User: The site on this target, the PilT protein domain protein from Granulicella mallensis, is mostly helical and mixes exposed hydrophobic side chains with charged ones. How can a minibinder cover the first kind while satisfying the second?

The target sequence is: MTATSRFTVDTNILIYAVDRSDQAKHMIAEKIVRILIARRAKLPLQCLNEFYRATTRKRLLQPVEAEMIVRKYMLFTDIEAATPEDLLQAMSLHQQDNLQFFDSLLICSAIRTGCTILFSEDFQNGRTFGSLTVHNPFTMEDAELHLLLS

The starting binder is: GMSERLRRLKRKYKELQDKVDDAQAEARAAYIAWKKGEGSKEAFDKAYRREERYLDELEEAREELFEEMFR

Folding the sequences together gives this model.
Amino acid sequence: MTATSRFTVDTNILIYAVDRSDQAKHMIAEKIVRILIARRAKLPLQCLNEFYRATTRKRLLQPVEAEMIVRKYMLFTDIEAATPEDLLQAMSLHQQDNLQFFDSLLICSAIRTGCTILFSEDFQNGRTFGSLTVHNPFTMEDAELHLLLS
Amino acid sequence: GMSERLRRLKRKYKELQDKVDDAQAEARAAYIAWKKGEGSKEAFDKAYRREERYLDELEEAREELFEEMFR
């Protein structure tokens, strides 16, 4: 219960951290991102690709603003690209579960890189995939979230 | 020179990362003690505020380091 967690995030957490339209989710996402960066945690490259595309398409950020944020993540987190093995595992998971394919790829990459927690709004809280547990941080008390980030 | 400044900023950032790590460990311990009835919520809140202060300092140091590296 006191073991240090190895967590990562999906793209929506990164987007909430820059999108002030839902202040409660924005504040929670900022707390997560602060710790992600402070620990130089694993961050899937897929999340940065999706972050840039989504924030610029939604006009939430100008392209130069999105680039500066991406560059900061590249310097201060431990970026991991998906591998061919991740792809093979993700196709198997996609076929067996009712998941979007890129969610399956994210999950498989997180597992391979040693993460035990994925923060995401898009799954049932507490759902497991092998050694990985997915948590919805927006349904937690602040102290419980802090414990998982520790 | 610039090379020396970059090294100084990286060292400061690493030192603050270590302080954040220590503060997180303290806050986790205080939380666990509070939930077991062996510590107070106030002790946890104090440890959590200390962690937040170091996170603020780390963020400031990160911006300075990023500006130097991005040049």

Reply: The starting design lays two helices across the site. Helix 1 touches target residues including Ala38, Ala143 and Leu147, while helix 2 runs from the target's His146 past Arg34 to Leu75 and Phe76. All structures and binding outcomes here are computed, and none has been measured. Each trial is compared with the parent sequence, the best design up to that point.

User: Is the E51K, E63S variant a stronger or weaker binder than the parent sequence?

Reply: Neither, it is predicted to be about on par. These helix 2 mutations remove a hydrogen bond to target His146 and a salt bridge to target Lys72. Binder Tyr31 and Phe44 now rest against His146, which may compensate. The parent sequence stays.

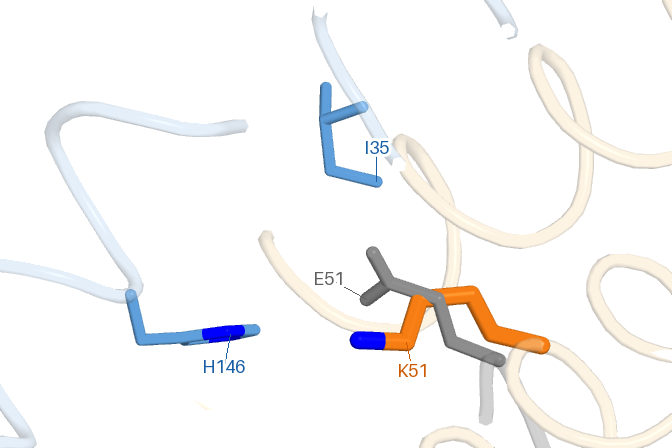
E51K is shown near target Ile35 and His146, with the old side chain gray, the new one orange and target residues blue. Each close-up shows one of several predicted models, with close polar atoms joined by dashes; the text follows the consensus of the predictions, so the two can differ.

User: Is the binder worse after Q24K and L65N?

Reply: Yes, it is predicted to bind far worse, with no reliable placement on the target. Lys24 on helix 1 would bring positive charge near target Arg39, and Asn65 on helix 2 replaces a leucine lying against target Phe76. Either could be responsible.

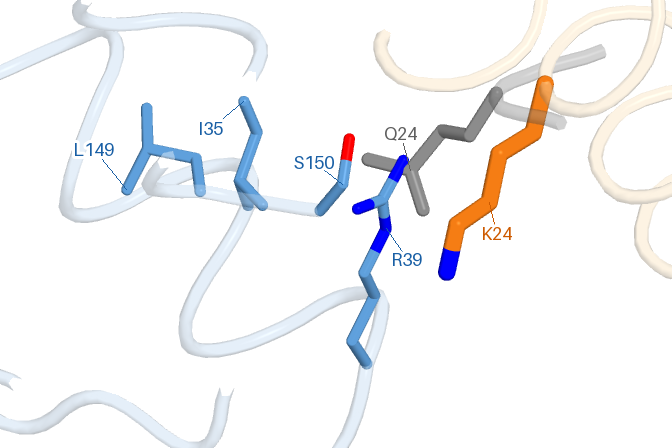
Q24K is shown with target Ile35, Arg39, Leu149 and Ser150.

User: Does the Q24E, Y48H, E52W, L55R variant enhance binding?

Reply: No, predicted binding falls sharply, and again no trustworthy pose emerges. In the parent sequence, Tyr48 hydrogen-bonds to target Asp142 and Leu55 sits against target Ile35. Arginine at 55 might be repelled by target Arg34, though the other mutations cloud that reading.

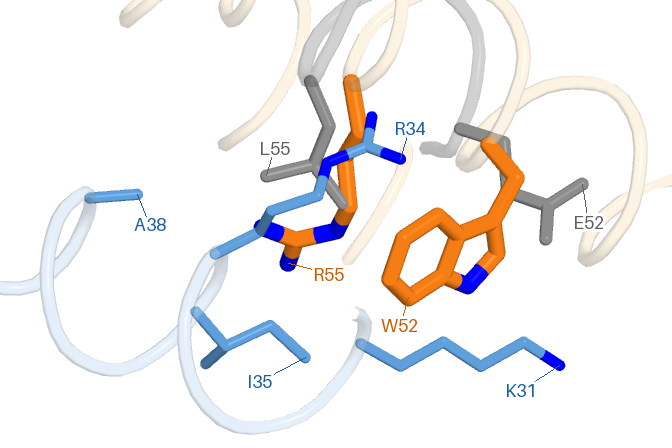
L55R and E52W are shown with target Lys31, Arg34, Ile35 and Ala38.

User: What do V20L, R28F, E59I and R62L do to the strength of the complex?

Reply: They weaken it greatly in the prediction. Binder Ile59 still touches target Arg34 but cannot form the glutamate's salt bridge. Phe28 keeps target Leu147 while trading Ser150 for Thr2. Positions 20 and 62 keep their partners, so the lost charge pair and the change at 28 are likelier causes.

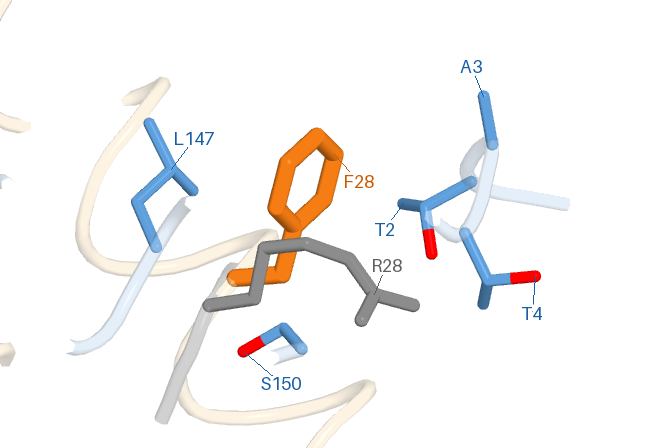
R28F is shown with target Thr2, Leu147 and Ser150.

User: Is binding lost with E52M, L58Y, L65V and F70S?

Reply: Yes, predicted binding declines. Binder Tyr58 gains a hydrogen bond to the backbone of target Ile37, but Ser70 and Phe66 both lose touch with target Arg71. Loosening this end of helix 2 may outweigh the gain.

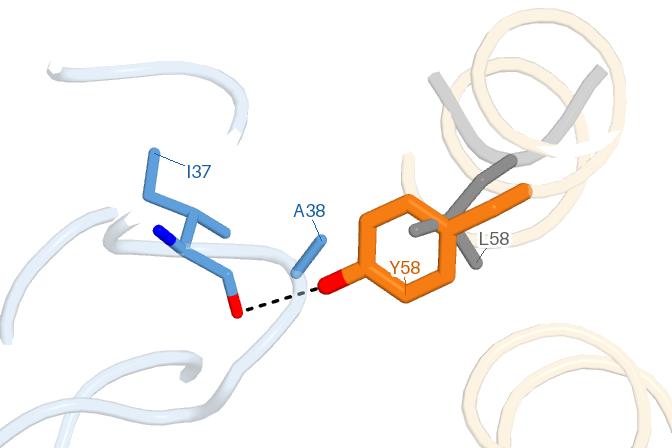
L58Y is shown with target Ile37 and Ala38.

User: Is the Q24M, E51Q variant stronger or weaker?

Reply: Stronger, by prediction, and it becomes the parent sequence. Where glutamine only grazed the target, Met24 settles against its Ile35 and Arg39, plausibly because a flexible nonpolar chain suits isoleucine and arginine's hydrocarbon stem. Gln51 gives up the hydrogen bond to target His146. Meanwhile, binder Asp21 pairs with Arg39, and Arg28 bonds to the backbone of target Leu147. The two mutations' shares cannot be separated.

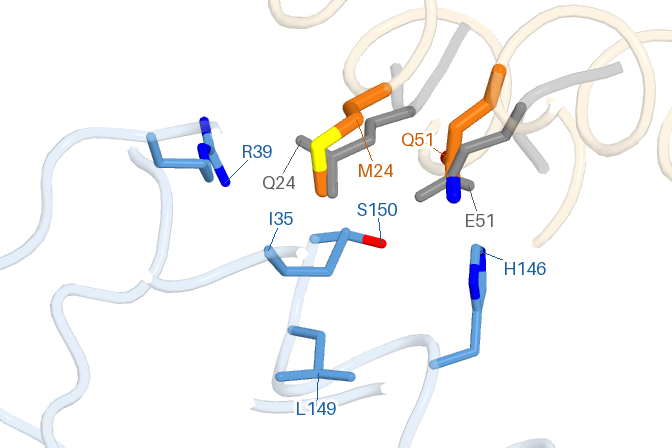
Q24M and E51Q are shown with target Ile35, Arg39 and His146.

User: Is the binder worse after M24L, Q51E, L58F and E59D?

Reply: No, it is expected to bind about the same, so the parent sequence stays. Leu24 keeps target Ile35 and Arg39, Glu51 regains its bond to target His146, Phe58 reaches target Ile37, and Asp59 still pairs with target Arg34. However, binder Tyr31 and Phe44 leave His146, perhaps cancelling the gains.

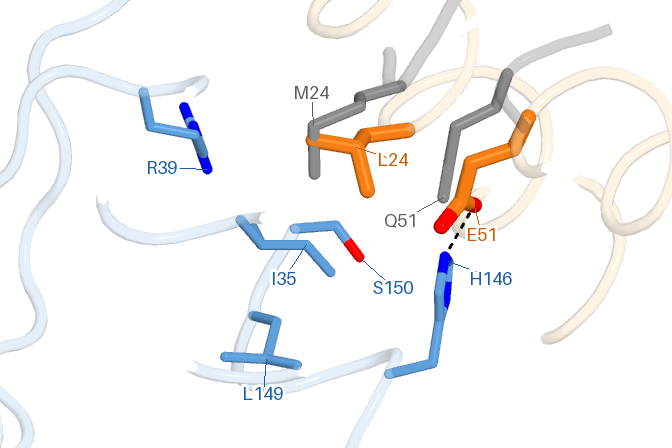
M24L and Q51E are shown with target Ile35, Arg39 and His146.

User: Does the I32V, L58F, R62H, M69A variant enhance binding?

Reply: No, it is predicted to reduce binding substantially. The smaller Val32 and Ala69 retreat from target Leu147 and Leu75 respectively, and binder Phe66 also loses Leu75. His62 puts a rigid ring among target Ile37, Lys72 and Phe76, where it may fit poorly.

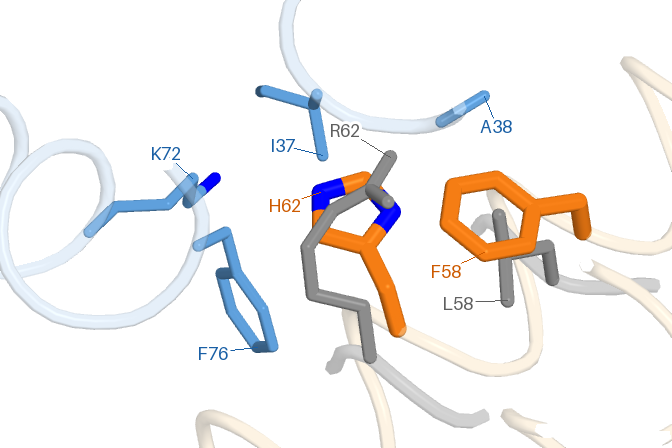
R62H and L58F are shown with target Ile37, Ala38, Lys72 and Phe76.

User: What does E59D alone do to the complex?

Reply: It strengthens the modelled complex and is carried forward. This helix 2 residue keeps its salt bridge to target Arg34 but no longer lies along that side chain. The shorter acid may hold the charge pair with less flexibility to lose, although the contacts do not establish why it helps.

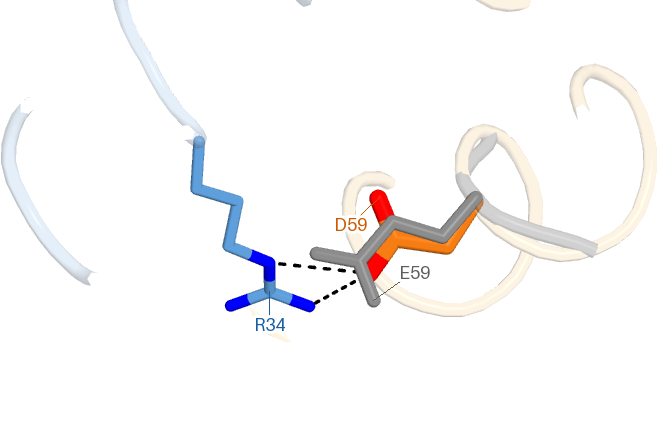
E59D is shown with target Arg34.

User: Is binding lost with Q17L and R28W?

Reply: Yes, predicted binding drops steeply. Both helix 1 positions keep touching the target, but Leu17 loses the hydrogen bond to its Ala38 backbone and Trp28 loses the one to its Leu147 backbone. Nonpolar contact seems a poor substitute for these bonds.

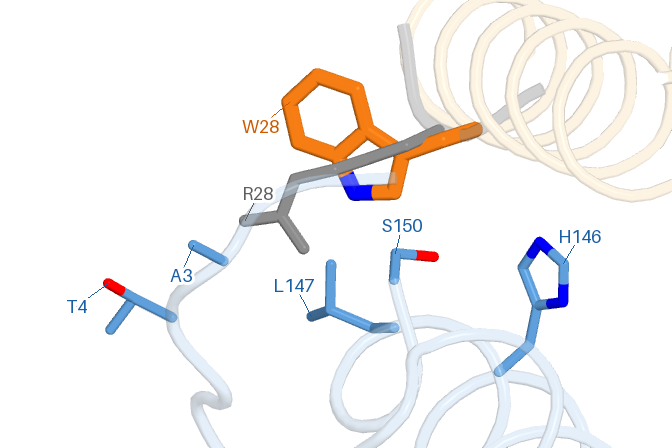
R28W is shown with target His146, Leu147 and Ser150.

User: Is the Y31L, Y48R, L58F, R62V variant stronger or weaker?

Reply: It is predicted to be stronger and becomes the parent sequence. Leu31 keeps tyrosine's contacts with target Ala143, His146 and Leu147. Arg48 forms a salt bridge with target Asp142, despite lying near target Lys31. Phe58 covers target Ile37 as well as Ala38, while Val62 releases Ile37 and keeps target Phe76. The new charge pair and redistributed bulk may both help, but neither is isolated.

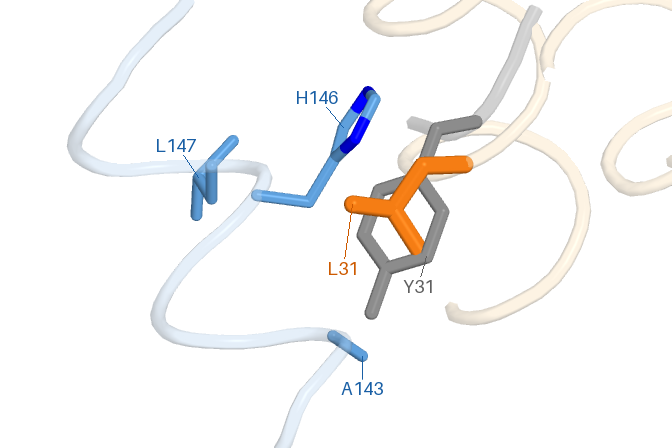
Y31L is shown with target Ala143, His146 and Leu147.

User: Is the binder worse after D21P, R28E, L31F and V62A?

Reply: Yes, much worse in the prediction. Glu28 loses arginine's hydrogen bonds to target Leu147 and Ser150, and Phe31 retains only target Ala143. Ala62 still touches target Phe76. Pro21 may also distort helix 1, since proline cannot donate a backbone hydrogen bond.

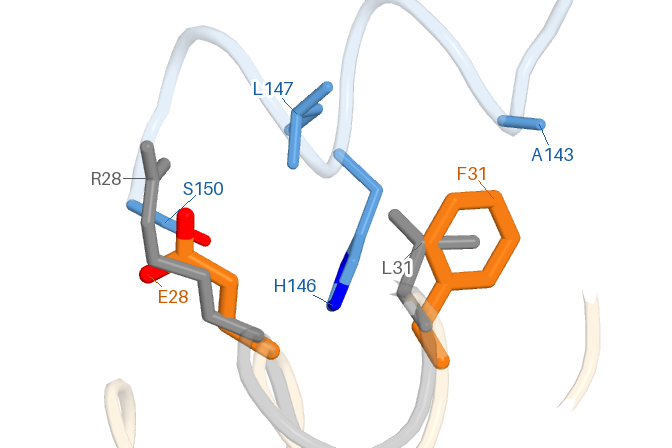
R28E and L31F are shown with target Ala143, His146, Leu147 and Ser150.

User: Does the A27I, K35R, E52A, F66E variant enhance binding?

Reply: No, it reduces predicted binding. Binder Arg35 gains a salt bridge to target Glu144, but Ala52 loses one to target Arg34. Glu66 keeps target Lys72 and Phe76 while dropping Met68, Arg71 and Leu75, suggesting that an acid cannot replace the ring's broad nonpolar coverage.

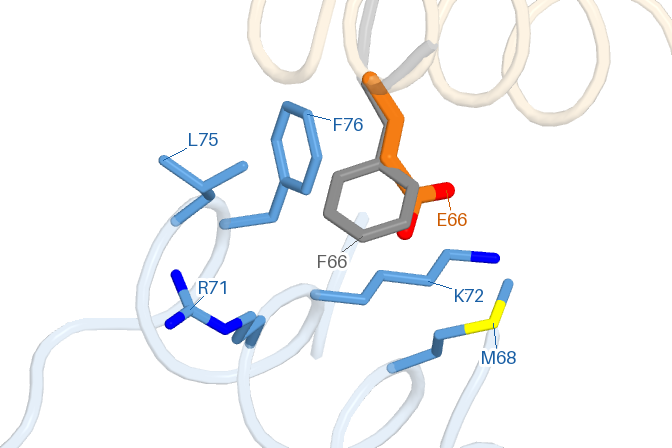
F66E is shown with target Met68, Arg71, Lys72, Leu75 and Phe76.

User: What do A25F, R48H, D59Y and M69G do to the complex?

Reply: They are predicted to weaken it severely. His48 loses the salt bridge to target Asp142. Tyr59 lies against target Arg34 and Ile37 without a charge pair, and binder Glu52 loses its bridge to Arg34 too. Gly69 leaves target Leu75, and Phe25 finds no partner. The missing salt bridges probably contribute.

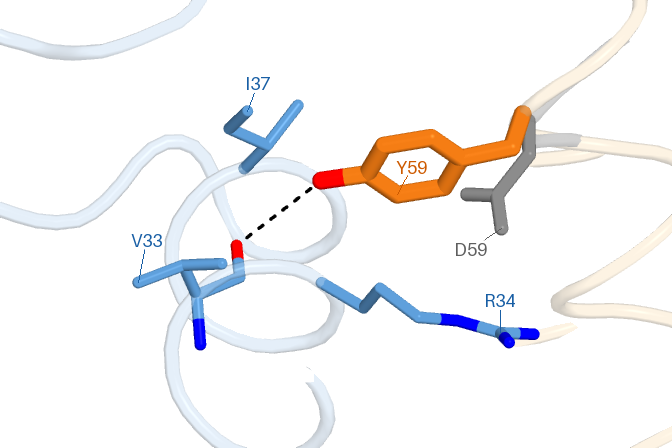
D59Y is shown with target Val33, Arg34 and Ile37.

User: Is binding lost with R28M, L55W, E63R and F70I?

Reply: Yes, the predicted decline is large. Met28 cannot make arginine's hydrogen bonds, Arg63 loses the salt bridge to target Lys72, and Ile70 shifts from target Arg71 and Leu75 to Met68. Trp55 spreads across target Arg34, Ile35 and Ala38, but that wider contact does not rescue the variant.

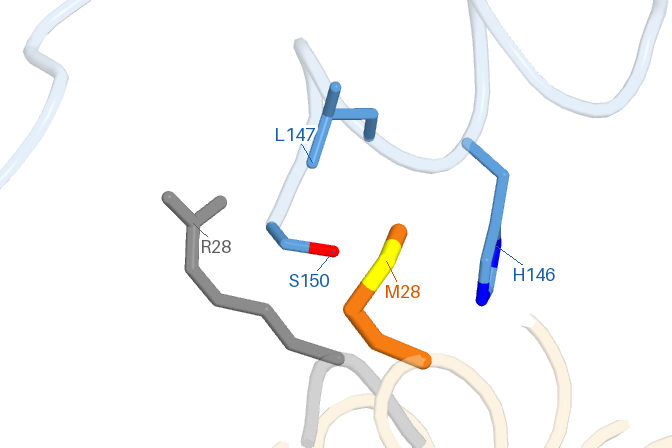
R28M is shown with target His146, Leu147 and Ser150.

User: Is the V62F variant stronger or weaker?

Reply: Far weaker, according to the prediction. Phe62 touches target Ile37 and Lys72 in addition to Phe76, so the contact list alone does not explain the loss. Since flexible arginine was tolerated here, a rigid ring may crowd the interface beside binder Phe58 and Phe66.

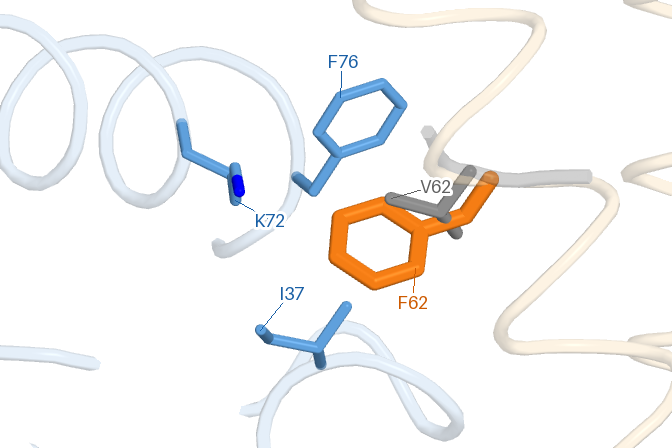
V62F is shown with target Ile37, Lys72 and Phe76.

User: Is the binder worse after F44L, E63M, L65V and F66L?

Reply: Yes, it is expected to bind worse. Leu44 loses target His146, and Met63 cannot pair with target Lys72. Val65 keeps target Phe76, but Leu66 holds only target Met68 and Lys72. Being hydrophobic may not suffice at 66 without the ring's breadth.

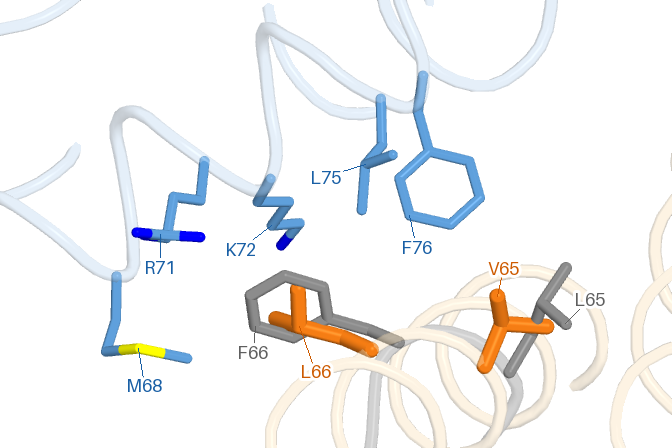
F66L and L65V are shown with target Met68, Arg71, Lys72, Leu75 and Phe76.

User: Does the A27Y, L55V, F58H, L65A variant enhance binding?

Reply: No, predicted binding is greatly reduced, and the binder has no dependable pose. The helix 2 mutations shrink or polarize side chains that covered target Arg34, Ile37, Ala38 and Phe76, while Tyr27 adds bulk near target His146. The cause remains uncertain.

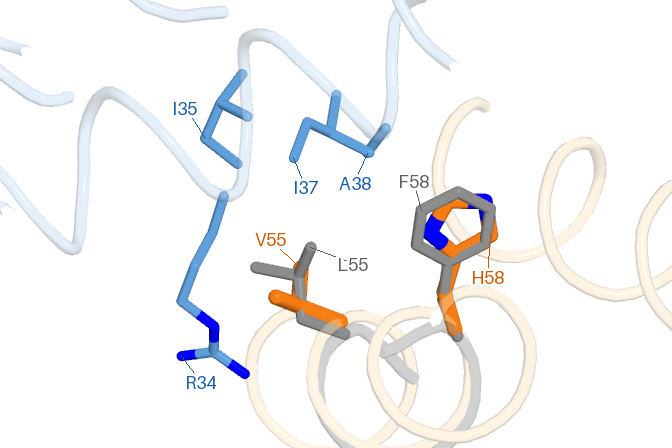
F58H and L55V, laid onto the earlier design's pose, are shown with target Arg34, Ile35, Ile37 and Ala38.

User: Which design is best overall?

Reply: The one carrying Q24M, Y31L, Y48R, E51Q, L58F, E59D and R62V. It has a confidently modelled interface and is predicted to bind far better than the start.

Its sequence is: GMSERLRRLKRKYKELQDKVDDAMAEARAALIAWKKGEGSKEAFDKARRRQERYLDEFDEAVEELFEEMFR

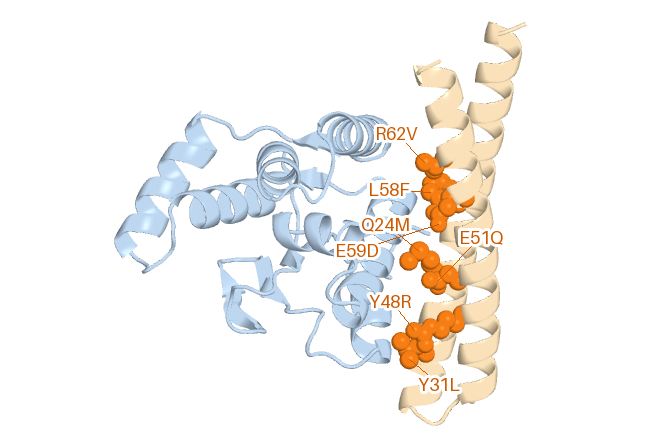
The final complex shows the target in pale blue and the binder in pale orange, with side chains that differ from the start as orange spheres.

User: What does this target want from a binder?

Reply: On helix 1, the predictions favor a nonpolar chain at 24 against target Ile35 and Arg39, leucine at 31 against target Ala143, His146 and Leu147, and hydrogen-bond donors Gln17 and Arg28. Every variant replacing Arg28 fares far worse, though always alongside other mutations.

On helix 2, they favor acids at 52, 56 and 59 around target Arg34, particularly aspartate at 59, with Arg48 facing target Asp142. Binder Phe58 covers target Ile37 and Ala38, while Val62, Leu65, Phe66, Met69 and Phe70 cover the patch around target Leu75 and Phe76.

They argue against phenylalanine at 62 and, less directly, against removing the acid at 59, stripping hydrophobic bulk from the end of helix 2, or trading backbone hydrogen bonds for nonpolar contact.